# Nanobody design against a Clostridium DUF1659 domain-containing protein

Target, the DUF1659 domain-containing protein: MIIDNLKSLSLTIEIENGVNSKGEKIFKKRTFSGIRLDAPYENIYNVADAISEILETETGEFLLNKTISIEKTLDEE

Starting nanobody, numbered sequentially along its chain: QVQLQESGGGLVQAGGSLRLSCAASGSISDLDAMGWYRQAPGKQREFVAISYGGIELYAGSVKGRFTISRDNAKNTVYLQMNSLEPEDTAVYYCNVASRKERYWGQGTQVTVSA

Structure prediction before any mutation:
């Protein structure tokens, strides 16, 4: 049997950083690592939203970065 | 209606420590975001730390040196600042954000001398 384990969570907020030569908005990313692994997604979203409102610059997506290990159990093989 | 009062700022030498406090005069709950922001002269206000729902996040420039904590029974949020550097010099603002309202304190000056 293959199982997975969540190893880390981080939050990335996209922040407006000008336009490219085609007039399309460019975003820079700020990443906040070290989110506890059992944090509910609603709480993570609300933290991102609170940070975004304070920045006074338009934000794009809120991205949740997960690192998950996978391993094979010996009991099933 | 919430009023915020910061304290604990001052002058400190590089490498030193300060602990900022922010007391709220009204009721706040675990569902309110509480945080610290700072603004140096001639610069934009920047995020320092936030605590919400058991989640604590920090700006990269202060991670490992600053620790946010809160005591909801006292309606107070704290910022422990260790290993201070001259670049940390700024007015530090407490912020409380509920679903519909944002509250700011008046700010407390932190000055770090070389």
């Amino acid at each position: 049997m293959i199982i997975d384990n969540l190893k880390s969570l981080s939050l990335t907020i996209e922040i407006e950083n000008g336009v490219n030569s085609k007039g399309e908005k460019i975003f820079k990313k700020r990443t906040f690592s070290g989110i506890r692994l059992d944090a509910p997604y609603e709480n993570i979203y609300n933290v991102a939203d609170a940070i975004s409102e304070i920045l006074e610059t338009e934000t794009g997506e809120f991205l949740l970065n997960k690192t998950i290990s996978i391993e094979k159990t010996l009991d099933e093989e | 209606q919430v009023q915020l009062q910061e304290s604990g700022g001052g002058l400190v030498q590089a490498g030193g420590s300060l602990r900022l406090s922010c007391a709220a005069s009204g009721s706040i709950s675990d569902l309110d975001a509480m945080g610290w922001y700072r603004q140096a002269p001639g610069k934009q206000r920047e995020f320092v730390a936030i605590s919400y729902g058991g989640i604590e996040l920090y700006a990269g420039s202060v991670k490992g040196r600053f620790t946010i904590s809160r005591d909801n029974a006292k309606n107070t949020v704290y910022l422990q600042m260790n290993s201070l550097e001259p670049e940390d010099t700024a007015v530090y603002y407490c912020n409380v954000a509920s679903r519909k309202e944002r509250y700011w304190g008046q700010g407390t000056q932190v000055t770090v001398s070389a």

All structures and changes in binding described here are computed predictions, and none has been checked by experiment.

## The CDR2 loop

Trial 1, Gly53Ser in the binder's CDR2, is predicted to bind worse than the starting design, which is the first baseline. Neither version settles into a reliable position on the target, so no contact can account for the difference.

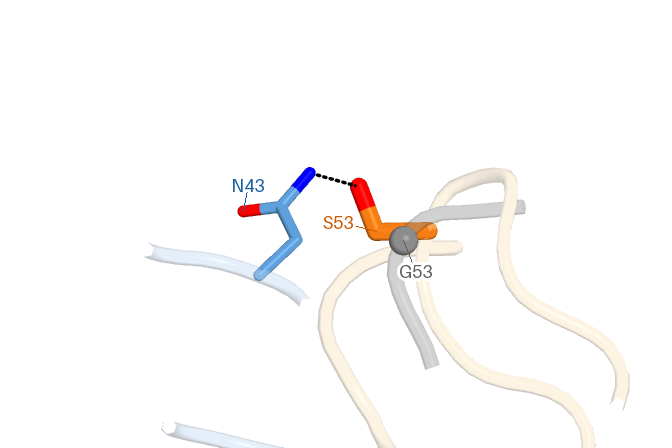
Gly53Ser near target Asn43, with the old side chain in gray, the new one in orange and target residues in blue. Here and below, any dashes link polar atoms that lie close in one sampled model; the text goes by what most predictions agree on, which may be fewer bonds.

Trial 2, Gly54Lys + Ile55Gln + Tyr58Trp, is also disfavored by the calculation. These CDR2 mutations add charge, polarity and bulk, but the binder's placement remains uncertain and their effects cannot be separated.

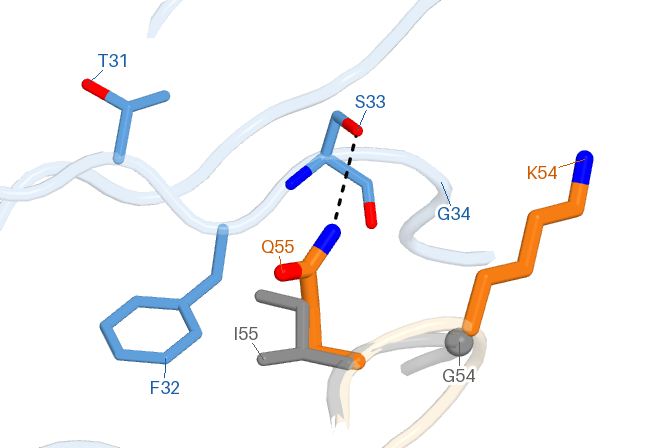
Ile55Gln and Gly54Lys with target Thr31, Phe32, Ser33 and Gly34, the old binder laid onto the new pose.

## CDR3 and CDR2

In trial 3, Ala97Arg in CDR3 is predicted to bind far better. The binder now has a well-defined pose against a target helix. Arg97 forms salt bridges with target Asp49 and Glu53, hydrogen bonds to the backbone of that aspartate, and lies against target Asp49 and Ala50. The two acids are one helical turn apart, and a long, positively charged side chain can reach both, which probably anchors the complex. This design becomes the baseline.

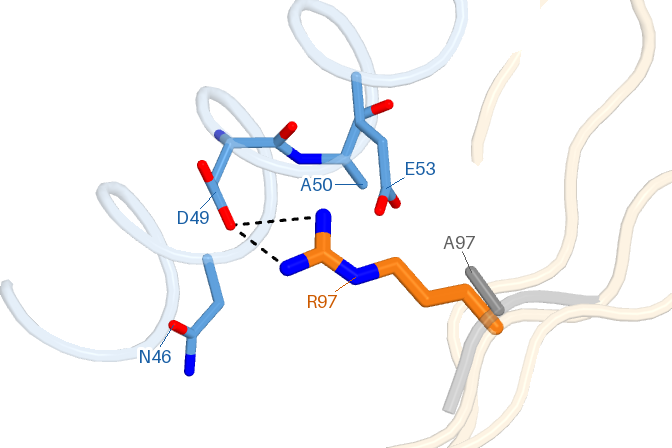
Ala97Arg with target Asn46, Asp49, Ala50 and Glu53.

Trial 4, Arg97Tyr, is predicted to be severely damaging, and the model can no longer place the binder reliably. Tyrosine is large and can donate a hydrogen bond, but it cannot form salt bridges. With alanine also giving no defined pose, this suggests that position 97 needs charge as well as reach.

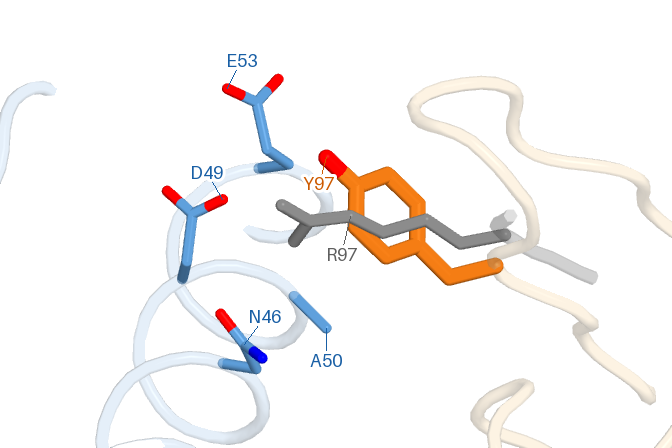
Arg97Tyr with target Asn46, Asp49, Ala50 and Glu53.

Gly53Lys, in trial 5, is predicted to be tolerated, with no real gain. The glycine's backbone hydrogen bond to target Arg36 gives way to lysine contact with target Asn43. Binder Ile50 takes over from binder Ile55 in touching target Val47, and Arg97 loses its packing against target Asp49 and Ala50. Gains and losses appear to cancel, and the baseline keeps its glycine.

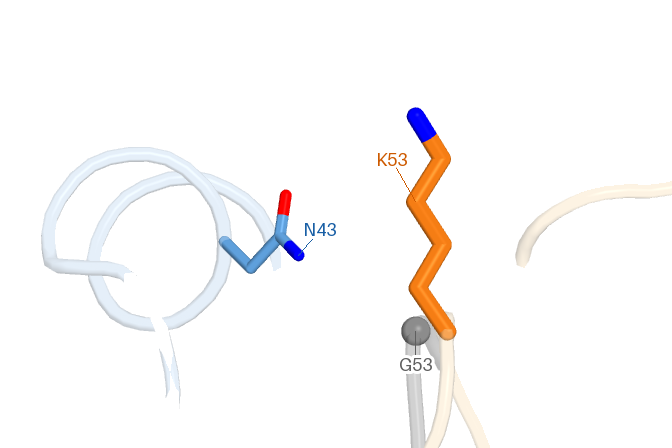
Gly53Lys beside target Asn43.

Trial 6 combines Tyr52Leu + Glu56Ile + Arg102His and is more likely to bind, by the model. In CDR2, Leu52 keeps the tyrosine's contacts with target Asn43, Asn46 and Val47 but gives up its hydrogen bond to Asn46. Binder position 56 has no lasting contact before or after. In CDR3, His102 replaces a salt bridge to target Glu53 with a hydrogen bond and also nestles against target Ala50 and Ile54. That wider nonpolar contact is a plausible source of the gain, though no mutation is isolated. All three enter the baseline.

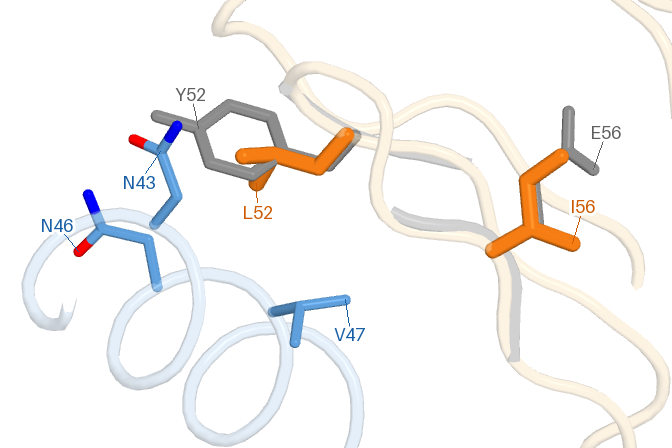
Tyr52Leu and Glu56Ile with target Asn43, Asn46 and Val47.

## CDR1 and CDR2 around the target helix

With Ile28Leu + Ala33Leu + Ile50Tyr, trial 7 is predicted to bind worse. In CDR1, position 28 stays clear of the target, while Leu33 reaches target Val47 where alanine only grazed target Ala50. In CDR2, Tyr50 retains the isoleucine's contacts with target Val47 and Ile51 and adds target Ala50. Binder Leu52 loses touch with target Asn46. Two enlarged side chains now meet the same valine and may crowd each other, but the contacts do not establish a cause.

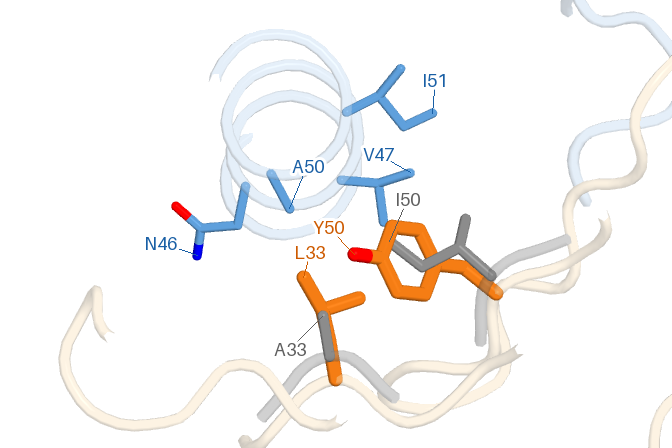
Ile50Tyr and Ala33Leu with target Asn46, Val47, Ala50 and Ile51.

The calculation disfavors trial 8, Ile50Tyr + Gly53Lys + Ile55Val. Tyr50 again covers target Val47, Ala50 and Ile51, and Leu52 again leaves target Asn46. Lys53 makes a backbone hydrogen bond to target Asn43, which the glycine only brushed. Val55 stays against target Asn43 and Ile44 and exchanges target Ala39 for Val47. These contacts look reasonable and give no clear reason for the decline.

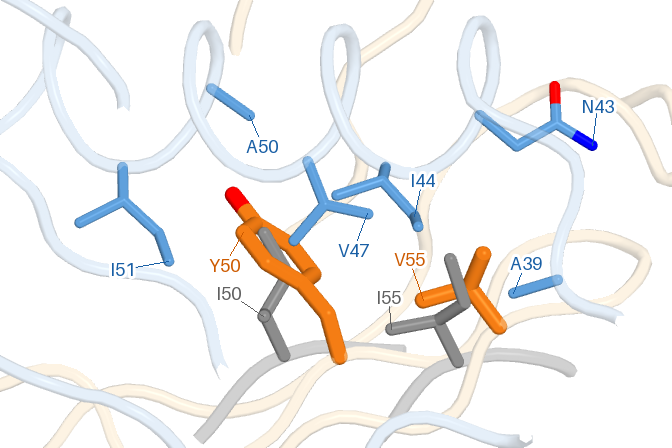
Ile55Val and Ile50Tyr with target Ala39, Asn43, Ile44, Val47, Ala50 and Ile51.

Trial 9 tests Ile28Leu alone, and predicted binding is essentially unchanged. Neither side chain holds a contact with the target, so this mutation is an unlikely cause of the loss in trial 7. It is not carried forward.

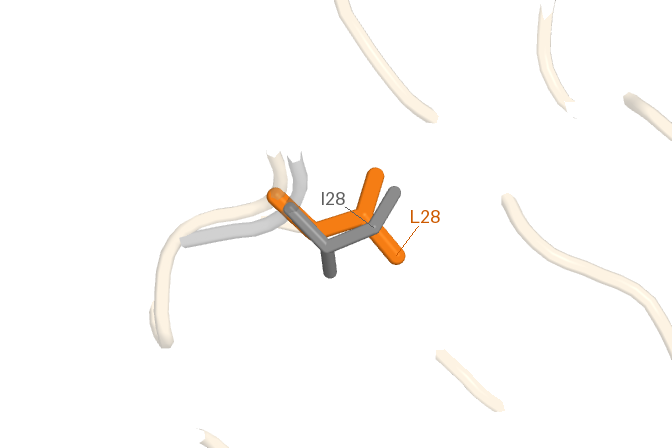
Ile28Leu, with no target residue near enough to be drawn.

## Where the target's strand and helix meet

Trial 10, Leu31Phe + Leu52Tyr + Leu57Asn, is much less likely to bind, by the model, and the defined pose disappears. In the baseline, CDR1's Leu31 only skims target Asn43, Leu52 rests on the helix, and CDR2's Leu57 links target Phe32 on a strand with target Val47 on the helix. Tyr52 was compatible with a defined pose earlier, so suspicion falls on the other two, particularly a polar asparagine between hydrophobic neighbors.

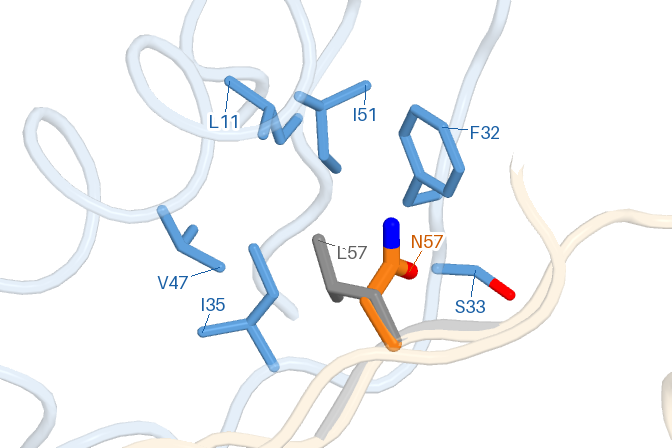
Leu57Asn with target Leu11, Phe32, Ile35, Val47 and Ile51, the variant laid onto the earlier design's pose.

Leu57Arg alone, in trial 11, is predicted to bind far worse and likewise leaves the placement unresolved. Replacing the leucine that touches target Phe32 and Val47 would put a charge on a nonpolar patch, at the cost of stripping away its water. Both substitutions tried here are consistent with a need for a hydrophobic side chain.

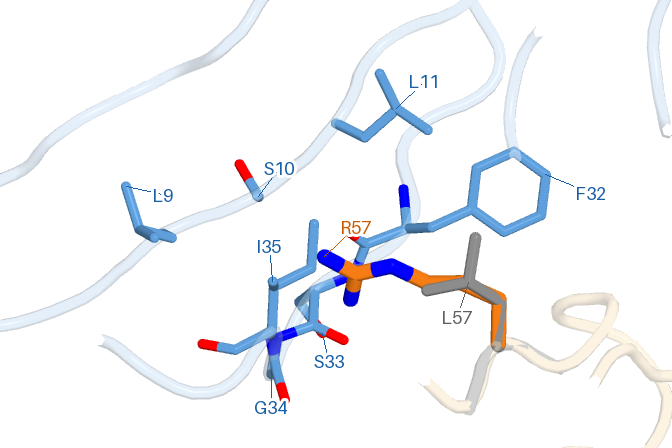
Leu57Arg with target Leu11, Phe32, Ser33 and Ile35, the variant laid onto the earlier design's pose.

## CDR2 and its neighbors

Trial 12, Leu31Ser + Ile50Tyr + Ile55Val, is predicted to be advantageous. Ser31 gives up the leucine's faint contact with target Asn43. Tyr50 adds target Ala50 to its contacts with Val47 and Ile51, and Val55 shifts from target Ala39 to Val47 while keeping Asn43 and Ile44. Binder Gly53 gains a backbone hydrogen bond to target Asn43, and Leu52 loses target Asn46.

Trial 8 had nearly the same contacts, but with Leu31 and Lys53. The serine, the retained glycine or both therefore seem to matter, perhaps by leaving room around target Asn43. All three mutations join the baseline.

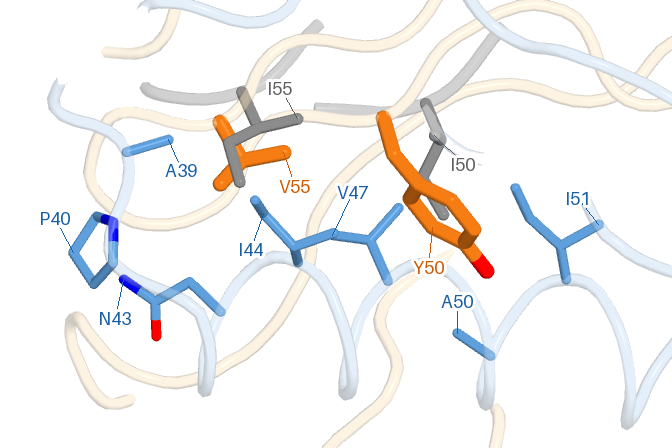
Ile55Val and Ile50Tyr with target Ala39, Pro40, Asn43, Ile44, Val47, Ala50 and Ile51.

In trial 13, Tyr58Thr is predicted to make little difference. Both residues make only glancing contact with target Phe32, so the ring at this CDR2 position appears dispensable. Binder Val55 slips off target Val47 at no evident cost. The baseline keeps Tyr58.

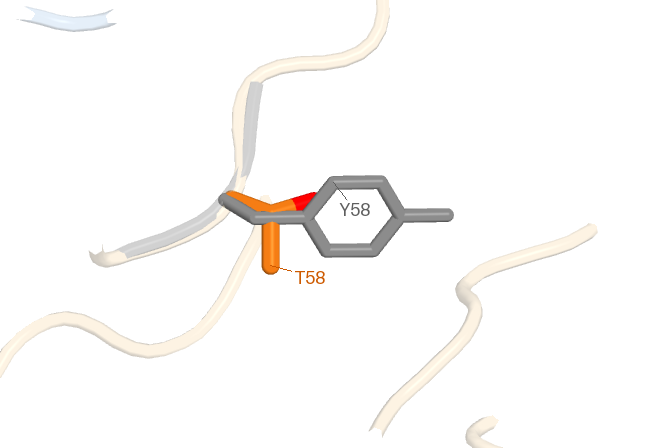
Tyr58Thr, with no target residue within drawing range.

Ala33Leu + Gly54Thr + Ser98Ile, trial 14, is predicted to be tolerated but no better. Leu33 gains contact with target Val47, Thr54 leans on target Arg36, which glycine hardly reached, and CDR3 position 98 remains unengaged. Possibly offsetting these additions, Gly53 loses its hydrogen bond to target Asn43 and Arg97 its packing against target Asp49. Leu33 and Tyr50 can evidently coexist here, which weakens the crowding explanation for trial 7. None of the three is kept.

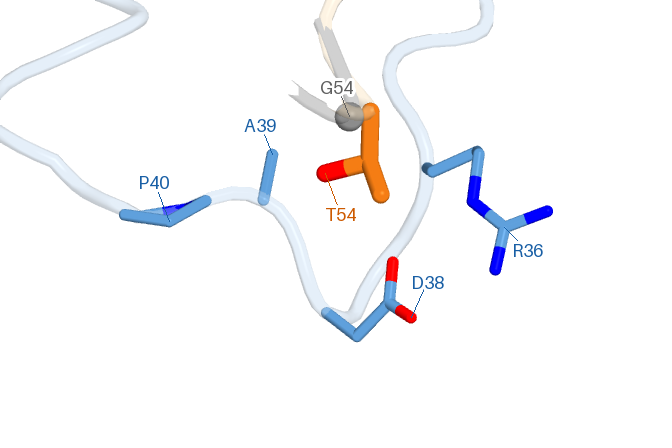
Gly54Thr with target Arg36, Asp38, Ala39 and Pro40.

Trial 15, Asp32Lys + Gly53Lys + Gly54Thr, is strongly disfavored by the calculation. Position 32 in CDR1 makes no stable contact either way. Lys53 lacks the glycine's backbone hydrogen bond to target Asn43, and Thr54 only brushes target Arg36, Ala39 and Pro40. At target Ser33, binder Tyr58 gains a hydrogen bond between backbones, while framework Lys63 trades its hydrogen bond to the serine's backbone for simple contact. Each glycine has been replaced before without a net penalty, so removing both may strain the turn, although the charge reversal could also contribute.

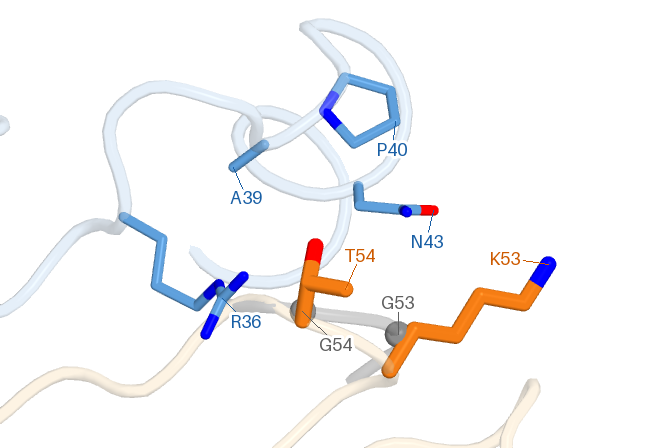
Gly54Thr and Gly53Lys with target Arg36, Ala39, Pro40 and Asn43.

## Binder position 50 and the helix face

Trial 16, Tyr50Phe, is predicted to bind far worse, although it removes only a hydroxyl group. The ring still lies against target Val47 and Ala50 but no longer reaches target Ile51, and Leu52 regains target Asn46. No hydrogen bond to the target is seen for the tyrosine, so its extra reach may be what counts. The contacts only partly explain so large a drop.

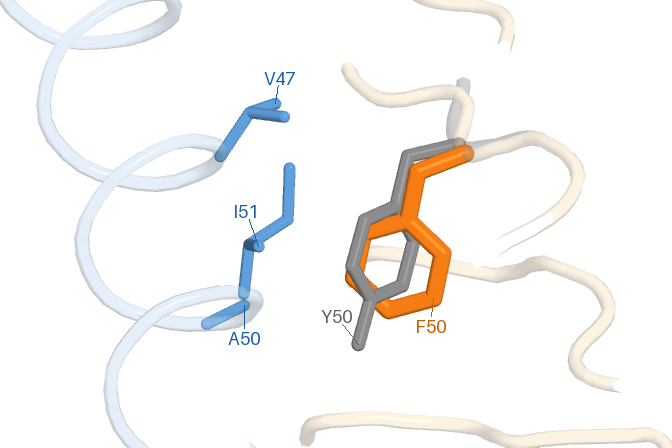
Tyr50Phe with target Val47, Ala50 and Ile51.

In trial 17, Tyr50Leu + Gly53Ala + Gly54Met is predicted to be highly damaging. Leu50 keeps target Val47 and Ile51 but loses target Ala50, and Ala53 lacks the backbone hydrogen bond to target Asn43. Met54 spreads over target Arg36, Asp38 and Pro40 without making up the deficit. Reduced helix coverage and the loss of both glycines are each plausible causes.

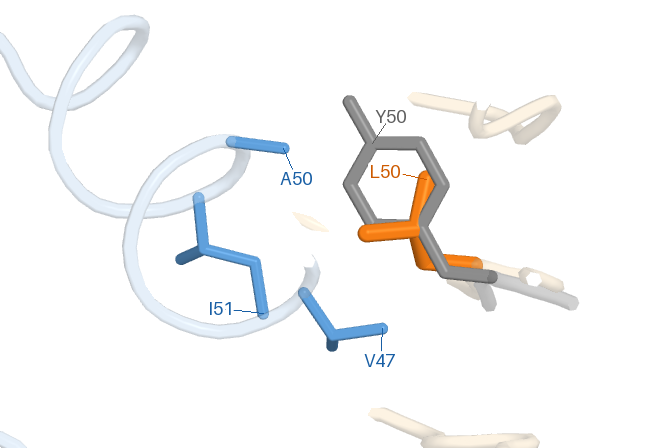
Tyr50Leu with target Val47, Ala50 and Ile51.

Tyr50Val, in trial 18, is less likely to bind, by the model. Of the tyrosine's three target partners, valine touches only Ile51. Binder Val55 also loses target Ile44, while Leu52 regains target Asn46. Among the residues tried at position 50, only tyrosine spans target Val47, Ala50 and Ile51 together, which may explain the preference. Contact coverage does not explain why valine is penalized less than phenylalanine.

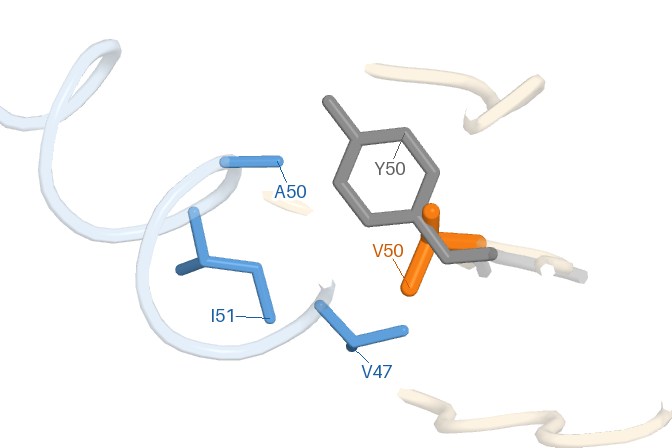
Tyr50Val with target Val47, Ala50 and Ile51.

## The interface as a whole

The best design is that of trial 12, carrying Leu31Ser + Ile50Tyr + Tyr52Leu + Ile55Val + Glu56Ile + Ala97Arg + Arg102His. It is predicted to bind far better than the start, with a confidently modelled interface.

Its sequence: QVQLQESGGGLVQAGGSLRLSCAASGSISDSDAMGWYRQAPGKQREFVAYSLGGVILYAGSVKGRFTISRDNAKNTVYLQMNSLEPEDTAVYYCNVRSRKEHYWGQGTQVTVSA

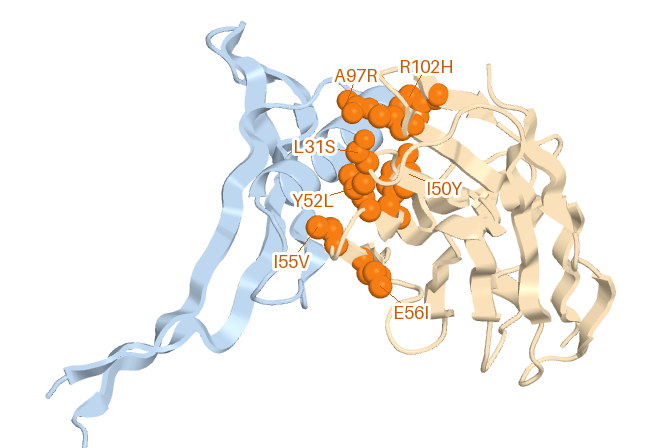
The whole final complex, with the target in pale blue, the binder in pale orange and side chains that differ from the start as orange spheres.

The predictions favor a binder that matches both the acidic and nonpolar parts of the target helix. Arginine at binder position 97 bridges target Asp49 and Glu53, supported by Lys100 at the aspartate and His102 at the glutamate. On the nonpolar face, the model prefers tyrosine at binder position 50, across target Val47, Ala50 and Ile51, and hydrophobic Leu57 against target Phe32, Ile35 and Val47. Binder Leu52 and Val55 add compact aliphatic contacts around target Asn43 and Val47, though neither was tested alone, and the Gly53 backbone hydrogen bonds to that asparagine.

Framework residues, never mutated here, complete the modelled site. Binder Phe47 meets target Phe32 and Ile51, binder Tyr37 and Trp104 rest against target Ile54, and binder Gln44 and Lys63 hydrogen bond to target Glu56 and Ser33, respectively.

The calculations argue against losing the charge at binder position 97, putting a polar or charged residue at 57, or trimming Tyr50, even by its hydroxyl. Both designs that replace Gly53 and Gly54 together are also strongly disfavored, although each carries another mutation. Binder positions 28 and 58 tolerate the single substitutions tried, and added contacts with the target loop around Arg36 bring no predicted gain in the combinations tested.